The target is a DUF2147 domain-containing protein from Flavobacteriaceae, possibly a single domain of it, and the starting design is a 66-residue minibinder. All structures and outcomes here come from a structural model, so they are plausible predictions that no experiment has checked.

Target sequence: MKKIAVYLVLSAFVSVLFPQTKADKIIGEYWTETKEGKIEIFKKDNKYFGKIMWRKDARLDTENPDENLRDRSVIGVVFMKDFVFKKDKWVGGEVYSIENGGTYSGKMWLENNDDTLKMRGYLGLSLFGKTATFTRVE

Starting design: SEKIRALERALATFQRMLEDLHRGITLAKKKGLKDVDKALSERYERVKAAAAKTHAEYEEEVAKAQ

Predicted structure:
């Protein structure tokens, strides 16, 4: 009986000690739509970032505007930066494209019981943007 | 309404301008052309501000039509 009571108390304290905020629901790993890539969303200094974790095909960051970065692998590149959580969305961030070397404004949100991540990249108004779809890694 | 359609056309024009400026800025950065980067970036910000103002007017007119 004492061991059961200790486990129940520890379980309750663990739950209280590590609450997940609504903003932190975005943290985790996600597959690209084709599942040929995987990204990680992480938090740093109260902002949210996205990093390329894996790709089926190796490639270098050849389109990067900084000549000194063009020989690096795209694996590990933080391509989503400085998103902040407001009204159920992650907004105000930037998205770097390894395909053309351009940087875009970005906004993200979750759908399908937090299993689907949508990221909209745009110039000026988000109305004219394009949306990428990611699915949470189990 | 004709005013709403005119605003939509203006927004589309601003979007094309932003896309063209963005391509120019990206290229200027790749070539290390700092003065060109700065000039295009300043123009980009002016067009972005004009687009935001026009979008606010568009939403106002749409609300009136409901």
């Amino acid at each position: 009986m004492k061991k059961i009571a200790v486990y129940l108390v520890l379980s309750a304290f663990v739950s209280v000690l590590f609450p997940q905020t609504k903003a932190d629901k975005i943290i985790g790993e996600y597959w690209t739509e084709t599942k040929e890539g995987k990204i990680e969303i992480f938090k740093k200094d109260n902002k949210y970032f996205g990093k390329i974790m894996w790709r089926k095909d190796a490639r270098l960051d050849t389109e990067n505007p900084d000549e000194n970065l063009r020989d690096r692998s795209v694996i590990g590149v933080v391509f989503m930066k400085d998103f902040v959580f407001k009204k159920d969305k992650w907004v105000g961030g930037e998205v770097y494209s390894i395909e053309n070397g351009g940087t875009y404004s970005g906004k993200m949100w979750l759908e399908n019981n937090d299993d689907t991540l949508k990221m909209r990249g745009y110039l000026g108004l988000s109305l004219f943007g394009k949306t990428a779809t990611f699915t949470r890694v189990e | 309404s004709e005013k709403i359609r005119a605003l939509e056309r203006a927004l589309a024009t601003f979007q094309r301008m932003l896309e063209d400026l963005h391509r120019g800025i990206t290229l200027a950065k790749k070539k290390g052309l700092k003065d060109v980067d700065k000039a295009l970036s300043e123009r980009y910000e002016r067009v972005k501000a004009a687009a935001a103002k026009t979008h606010a007017e568009y939403e106002e007119e749409v609300a009136k039509a409901q």

The binder meets the target with two helices. Along helix 1, Leu11 and Gln15 rest on target Phe128, and Glu19 on target Leu123. Binder His22 lies against target Gly102, Tyr104 and Leu123 and hydrogen-bonds to the backbone of Thr103, in a target strand. Further along, binder Lys29 and Lys30 reach the target loop carrying Glu63 and Pro65, with Lys30 forming a salt bridge to Glu63. From helix 2, His55 leans on target Leu125.

## Candidate 1: Leu18 to Glu

Changing leucine 18 to glutamate is a large predicted loss for binding. The leucine, on helix 1, only grazes target Leu123 and Gly124, yet with glutamate the model finds no reliable placement for the binder. A likely reason is the cost of stripping water from a charge beside this hydrophobic loop. The starting design remains the current lead.

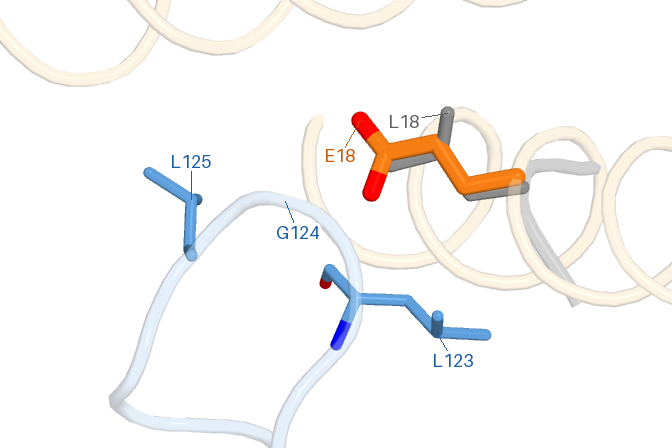
Leucine 18 to glutamate, with the old side chain in gray, the new one in orange, and target Leu123, Gly124 and Leu125 in blue. Only one of the repeated predictions is pictured each time, with dashes for its possible hydrogen bonds; the discussion ignores those that don't recur across predictions.

## Candidate 2: His22 to Leu

Against the current lead, histidine 22 to leucine likely loses on binding by a wide margin. Histidine combines packing on target Gly102, Tyr104 and Leu123 with a hydrogen bond to the Thr103 backbone. Leucine has neither a flat ring nor a polar group, which may be why the candidate has no dependable docked position.

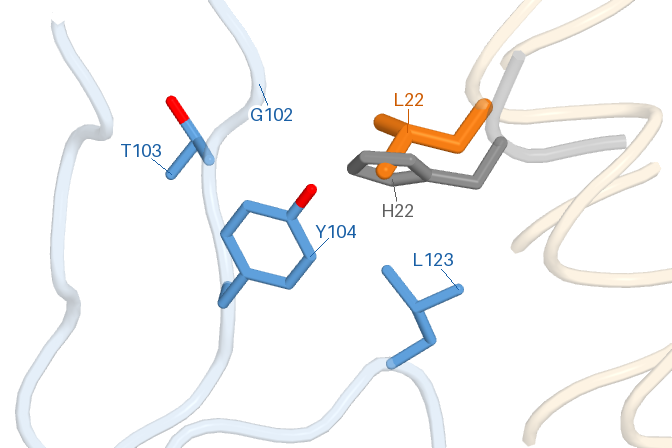
Histidine 22 to leucine, beside target Gly102, Thr103, Tyr104 and Leu123.

## Candidate 3: Lys29 to Arg

Lysine 29 to arginine, when placed in the current lead, leaves predicted binding about where it was. Both side chains lie against target Pro65, and both are long and positive, so they appear to do the same job. The lysine stays.

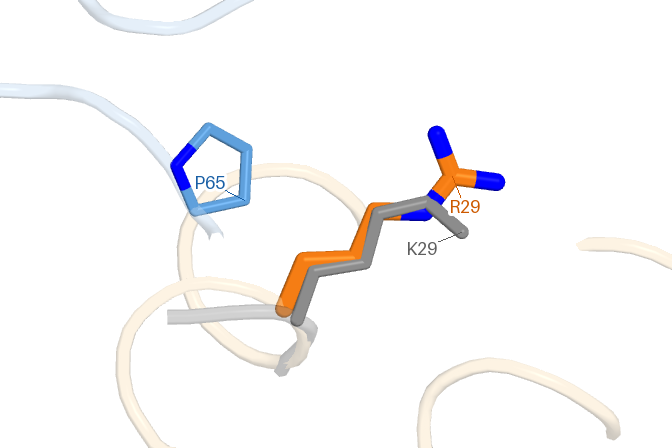
Lysine 29 to arginine, beside target Pro65.

## Candidate 4: His55 to Val

The histidine 55 to valine variant, modelled with the target, is seemingly a weaker binder. Histidine gives helix 2 a contact with target Leu125, whereas the valine candidate cannot be placed with any certainty. Valine is hydrophobic but short, and may not reach the leucine. His55 is retained.

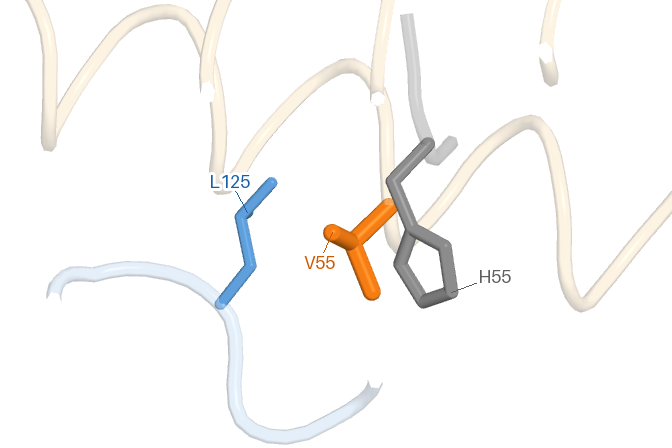
Histidine 55 to valine, near target Leu125.

## Candidate 5: Gln15 to Lys

With glutamine 15 to lysine, the candidate likely ranks above the current lead in predicted binding. Lysine rests on target Phe128 as glutamine did, and its long, positively tipped chain may suit an aromatic ring better. The new contacts arise elsewhere: binder Leu18 meets Phe128, while on helix 2 Tyr44 hydrogen-bonds to the backbone of target Gly124 and Lys48 settles against that glycine. This suggests a closer seating on the whole loop. Lys15 is carried forward.

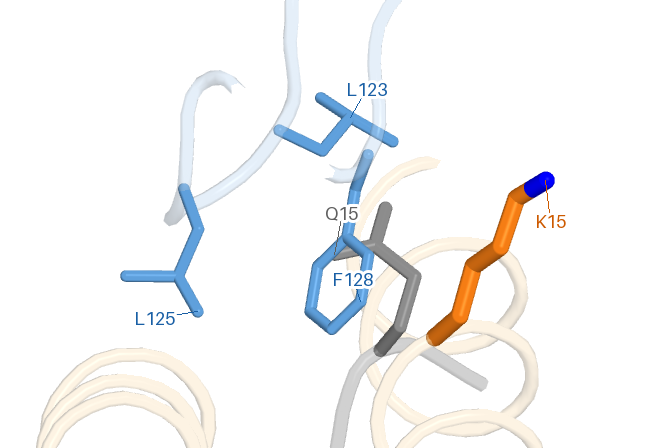
Glutamine 15 to lysine, with target Leu123, Leu125 and Phe128.

## Candidate 6: His22 to Tyr

Histidine 22 to tyrosine is a severe loss for computed binding. The histidine's fit against target Gly102, Thr103, Tyr104 and Leu123 gives way to a complex too uncertain to interpret. Tyrosine has a ring and can hydrogen-bond, but it is probably too long to make the same bond to the Thr103 backbone. The substitution is dropped.

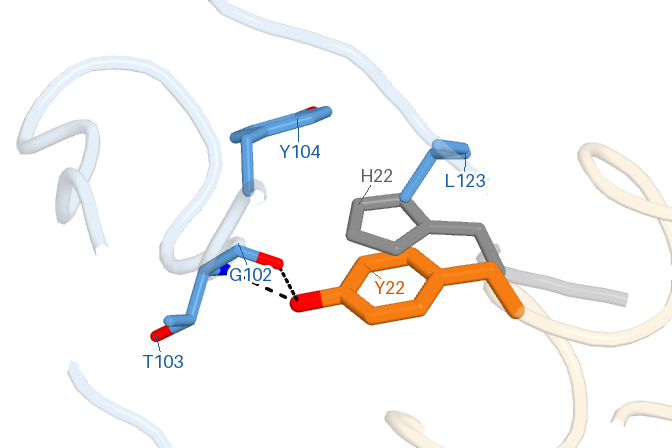
Histidine 22 to tyrosine, among target Gly102, Thr103, Tyr104 and Leu123.

## Candidate 7: Tyr44 to Ile

Against the current lead, tyrosine 44 to isoleucine is expected to lose on binding. Tyrosine hydrogen-bonds to the backbone of target Gly124, while isoleucine, shorter and without a hydroxyl, makes no lasting contact. Binder Lys30 also loses its bond to the backbone of target Asn100, so the tyrosine may help steady the wider interface. Tyr44 stays.

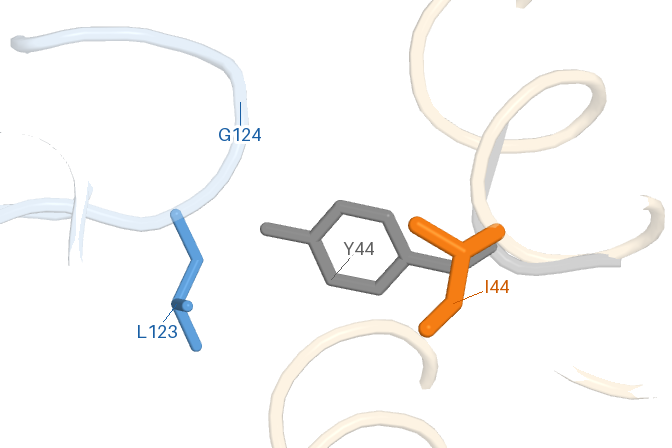
Tyrosine 44 to isoleucine, near target Leu123 and Gly124.

## Candidate 8: His22 to Leu, with Lys15

Histidine 22 to leucine, placed this time in the lead carrying Lys15, shifts predicted binding sharply for the worse. Without the histidine's packing and its bond to target Thr103, the binder again has no settled position. The contacts that came with Lys15 apparently cannot compensate.

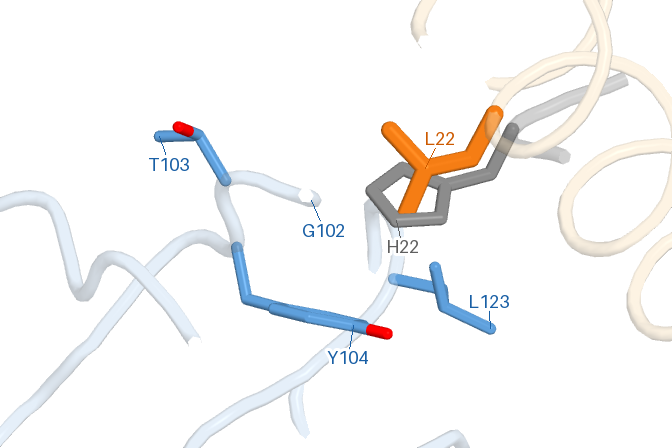
Histidine 22 to leucine, shown with target Gly102, Thr103, Tyr104 and Leu123.

## Candidate 9: Lys48 to Arg

Modelled in the complex, the lysine 48 to arginine variant appears to be a stronger binder. Either residue lies against target Gly124, and with arginine the contact between binder Glu19 and target Leu123, seen in the starting design, returns. Glycine leaves the loop backbone exposed, and arginine's broad, flat end may cover it better, though the contacts do not establish this. The current lead now carries Lys15 and Arg48.

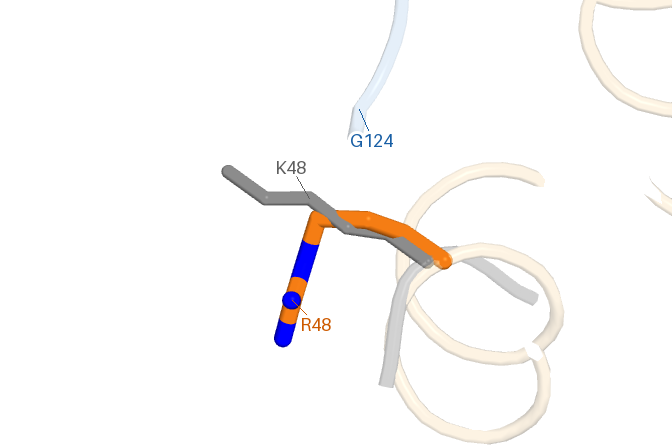
Lysine 48 to arginine, beside target Gly124.

## Candidate 10: Ala51 to Val

With alanine 51 to valine, predicted binding falls far below that of the current lead. Valine touches target Leu125 and Phe128 from helix 2 just as alanine does, but binder Tyr44 and Arg48 lose their hold on target Gly124, and Glu19 leaves target Leu123. The branched side chain plausibly wedges the binder away from the loop. Ala51 stays.

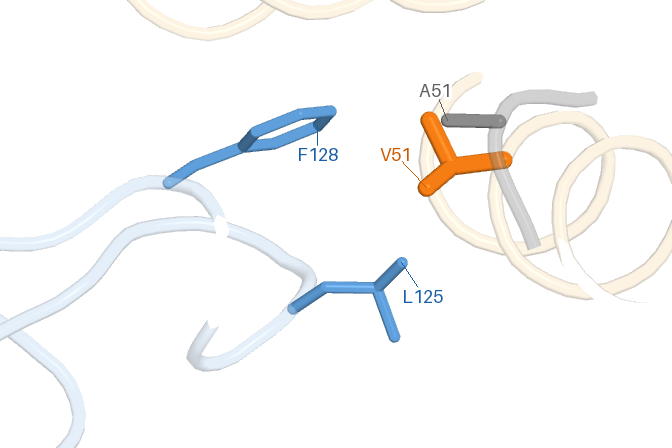
Alanine 51 to valine, with target Leu125 and Phe128.

## Candidate 11: Lys29 to Glu

Lysine 29 to glutamate is a large loss for modelled binding. In this background either residue only brushes target Pro65. However, neighbouring Lys30 loses its packing on target Glu63 and its bond to the Asn100 backbone, and binder Glu19 parts from target Leu123. Since arginine is tolerated here, a reasonable inference is that negative charge is unwelcome near the Glu63 loop. The lead is unchanged.

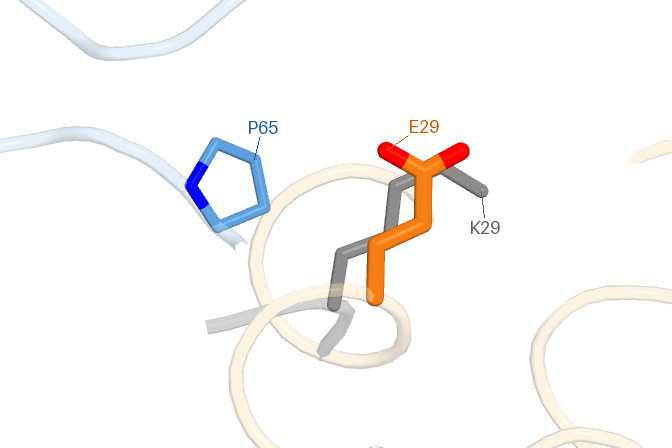
Lysine 29 to glutamate, near target Pro65.

## Candidate 12: Leu18 to Phe

Against the current lead, leucine 18 to phenylalanine is predicted to win on binding. Leucine contacts target Leu123 and Phe128; phenylalanine keeps both and adds Gly124, which binder Tyr44 now also presses against. The larger ring seems to fill the space along this hydrophobic loop more fully. The gain comes even though binder Glu19 leaves Leu123 and the backbone of binder Lys30 loses a hydrogen bond to target Arg70. Phe18 joins Lys15 and Arg48 in the lead.

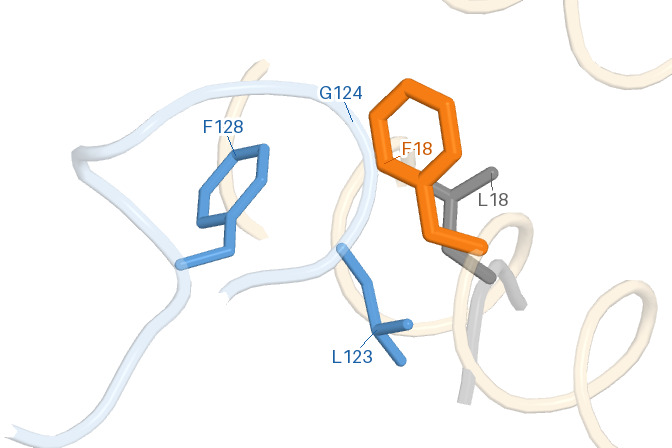
Leucine 18 to phenylalanine, beside target Leu123, Gly124 and Phe128.

## Candidate 13: Ala51 to Ile

Alanine 51 to isoleucine, introduced into the current lead, shifts computed binding very unfavorably. Alanine sits against target Leu125, while isoleucine leaves the model with no trustworthy arrangement of the two proteins. As with valine, there is probably too little room.

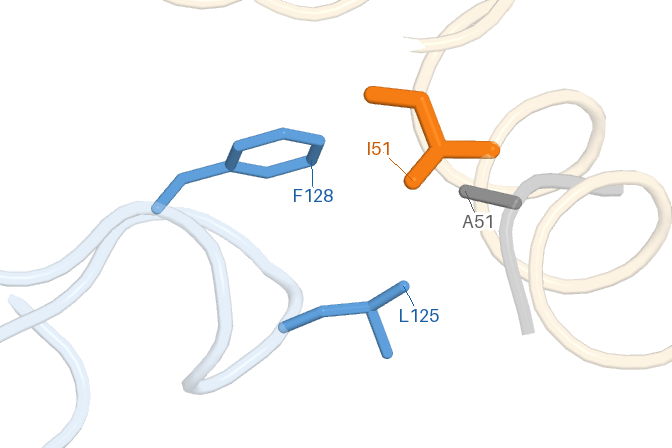
Alanine 51 to isoleucine, near target Leu125 and Phe128.

## Candidate 14: Ala52 to Ser

The alanine 52 to serine variant, as modelled, is seemingly no different as a binder. Both residues only skim target Leu125 from helix 2, so the added hydroxyl presumably has little to gain or disturb. The lead keeps alanine.

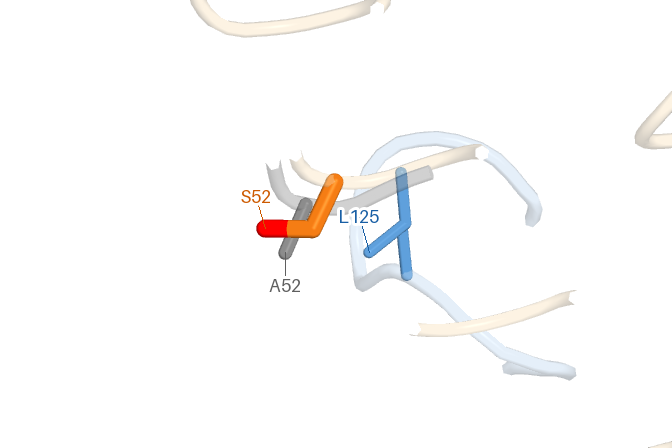
Alanine 52 to serine, with target Leu125.

## Candidate 15: Phe18 to Met

With phenylalanine 18 to methionine, the candidate is expected to rank below the current lead as a binder. Methionine still reaches target Leu123 and Phe128 but misses Gly124. Binder Leu11, Tyr44 and His55 lose their packing on target Phe128, Gly124 and Leu125, respectively, although binder Ala51 regains Phe128 and the Lys30 backbone bond to target Arg70 returns. A flexible chain apparently supports the surrounding contacts less well than a broad ring. Phe18 stays.

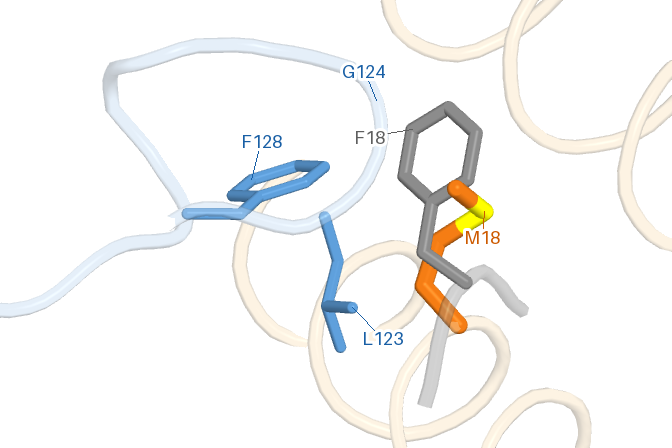
Phenylalanine 18 to methionine, beside target Leu123, Gly124 and Phe128.

## Candidate 16: Lys30 to Arg

Lysine 30 to arginine is predicted to be roughly binding-neutral. Lysine lies against target Glu63 and Pro65, with a salt bridge to Glu63 and a hydrogen bond to the Asn100 backbone. Arginine instead bonds to the Glu63 backbone and rests on target Arg70, bringing like charges close, while binder Thr26 loses contact with target Gly102. The contacts do not explain why such different arrangements tie. Lys30 is retained.

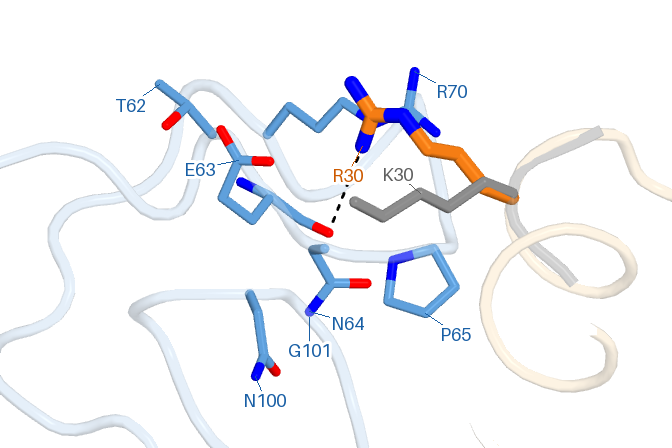
Lysine 30 to arginine, among target residues including Glu63, Pro65, Arg70 and Asn100.

## Candidate 17: Ala51 to Leu

Against the current lead, alanine 51 to leucine loses heavily on predicted binding. Alanine's contact with target Leu125 gives way to a binder that cannot be reliably docked. Leucine branches further from the backbone than valine or isoleucine and suits helices well, so bulk is the likeliest problem common to all three. Alanine stays.

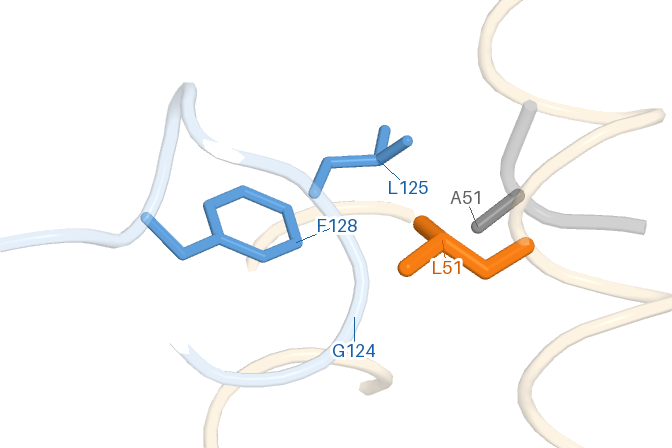
Alanine 51 to leucine, with target Gly124, Leu125 and Phe128.

## Candidate 18: Tyr44 to Leu

Tyrosine 44 to leucine, when placed in the current lead, greatly weakens modelled binding. Tyrosine both lies against target Gly124 and hydrogen-bonds to its backbone, and with leucine no well-defined complex emerges. Together with the isoleucine result, this suggests that an aliphatic side chain cannot replace tyrosine's reach and hydroxyl. The substitution is not kept.

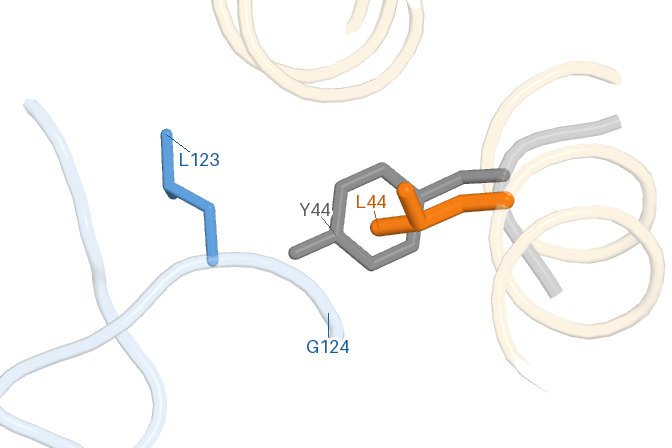
Tyrosine 44 to leucine, beside target Leu123 and Gly124.

## The resulting design

The best design overall is candidate 12, which combines glutamine 15 to lysine, leucine 18 to phenylalanine and lysine 48 to arginine. It is predicted to bind far better than the starting design, and its modelled interface is well defined.

Final design: SEKIRALERALATFKRMFEDLHRGITLAKKKGLKDVDKALSERYERVRAAAAKTHAEYEEEVAKAQ

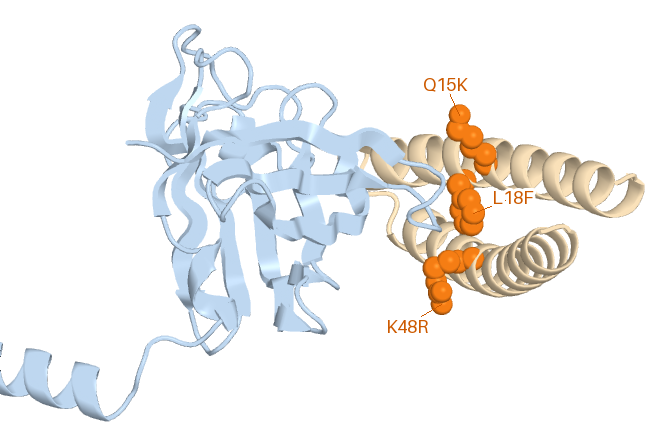
The whole final complex, with the target in pale blue, the binder in pale orange, and the substituted Lys15, Phe18 and Arg48 side chains as orange spheres.

## What this target wants from a binder

The predictions favor a binder that holds the target's hydrophobic loop, from Leu123 to Phe128, with both helices. On helix 1, Leu11, Phe14 and Lys15 gather around target Phe128, with lysine preferred to glutamine at 15. Binder position 18 does best with an aromatic ring, less well with leucine or methionine, and very poorly with glutamate.

On helix 2, the predictions favor tyrosine at 44, bonding to the backbone of target Gly124, over isoleucine or leucine. They prefer arginine to lysine at 48, and histidine to valine at 55, where it reaches target Leu125 and Leu127. Position 51 is best kept as small as alanine, since every larger hydrophobic residue tried there fares far worse, while the more peripheral position 52 accepts serine.

At the target strand, the predictions favor keeping binder His22 and its bond to the Thr103 backbone, and avoiding leucine or tyrosine there. Near target Glu63 and Pro65, lysine and arginine serve about equally at binder positions 29 and 30, and the change to avoid is a negative charge at 29.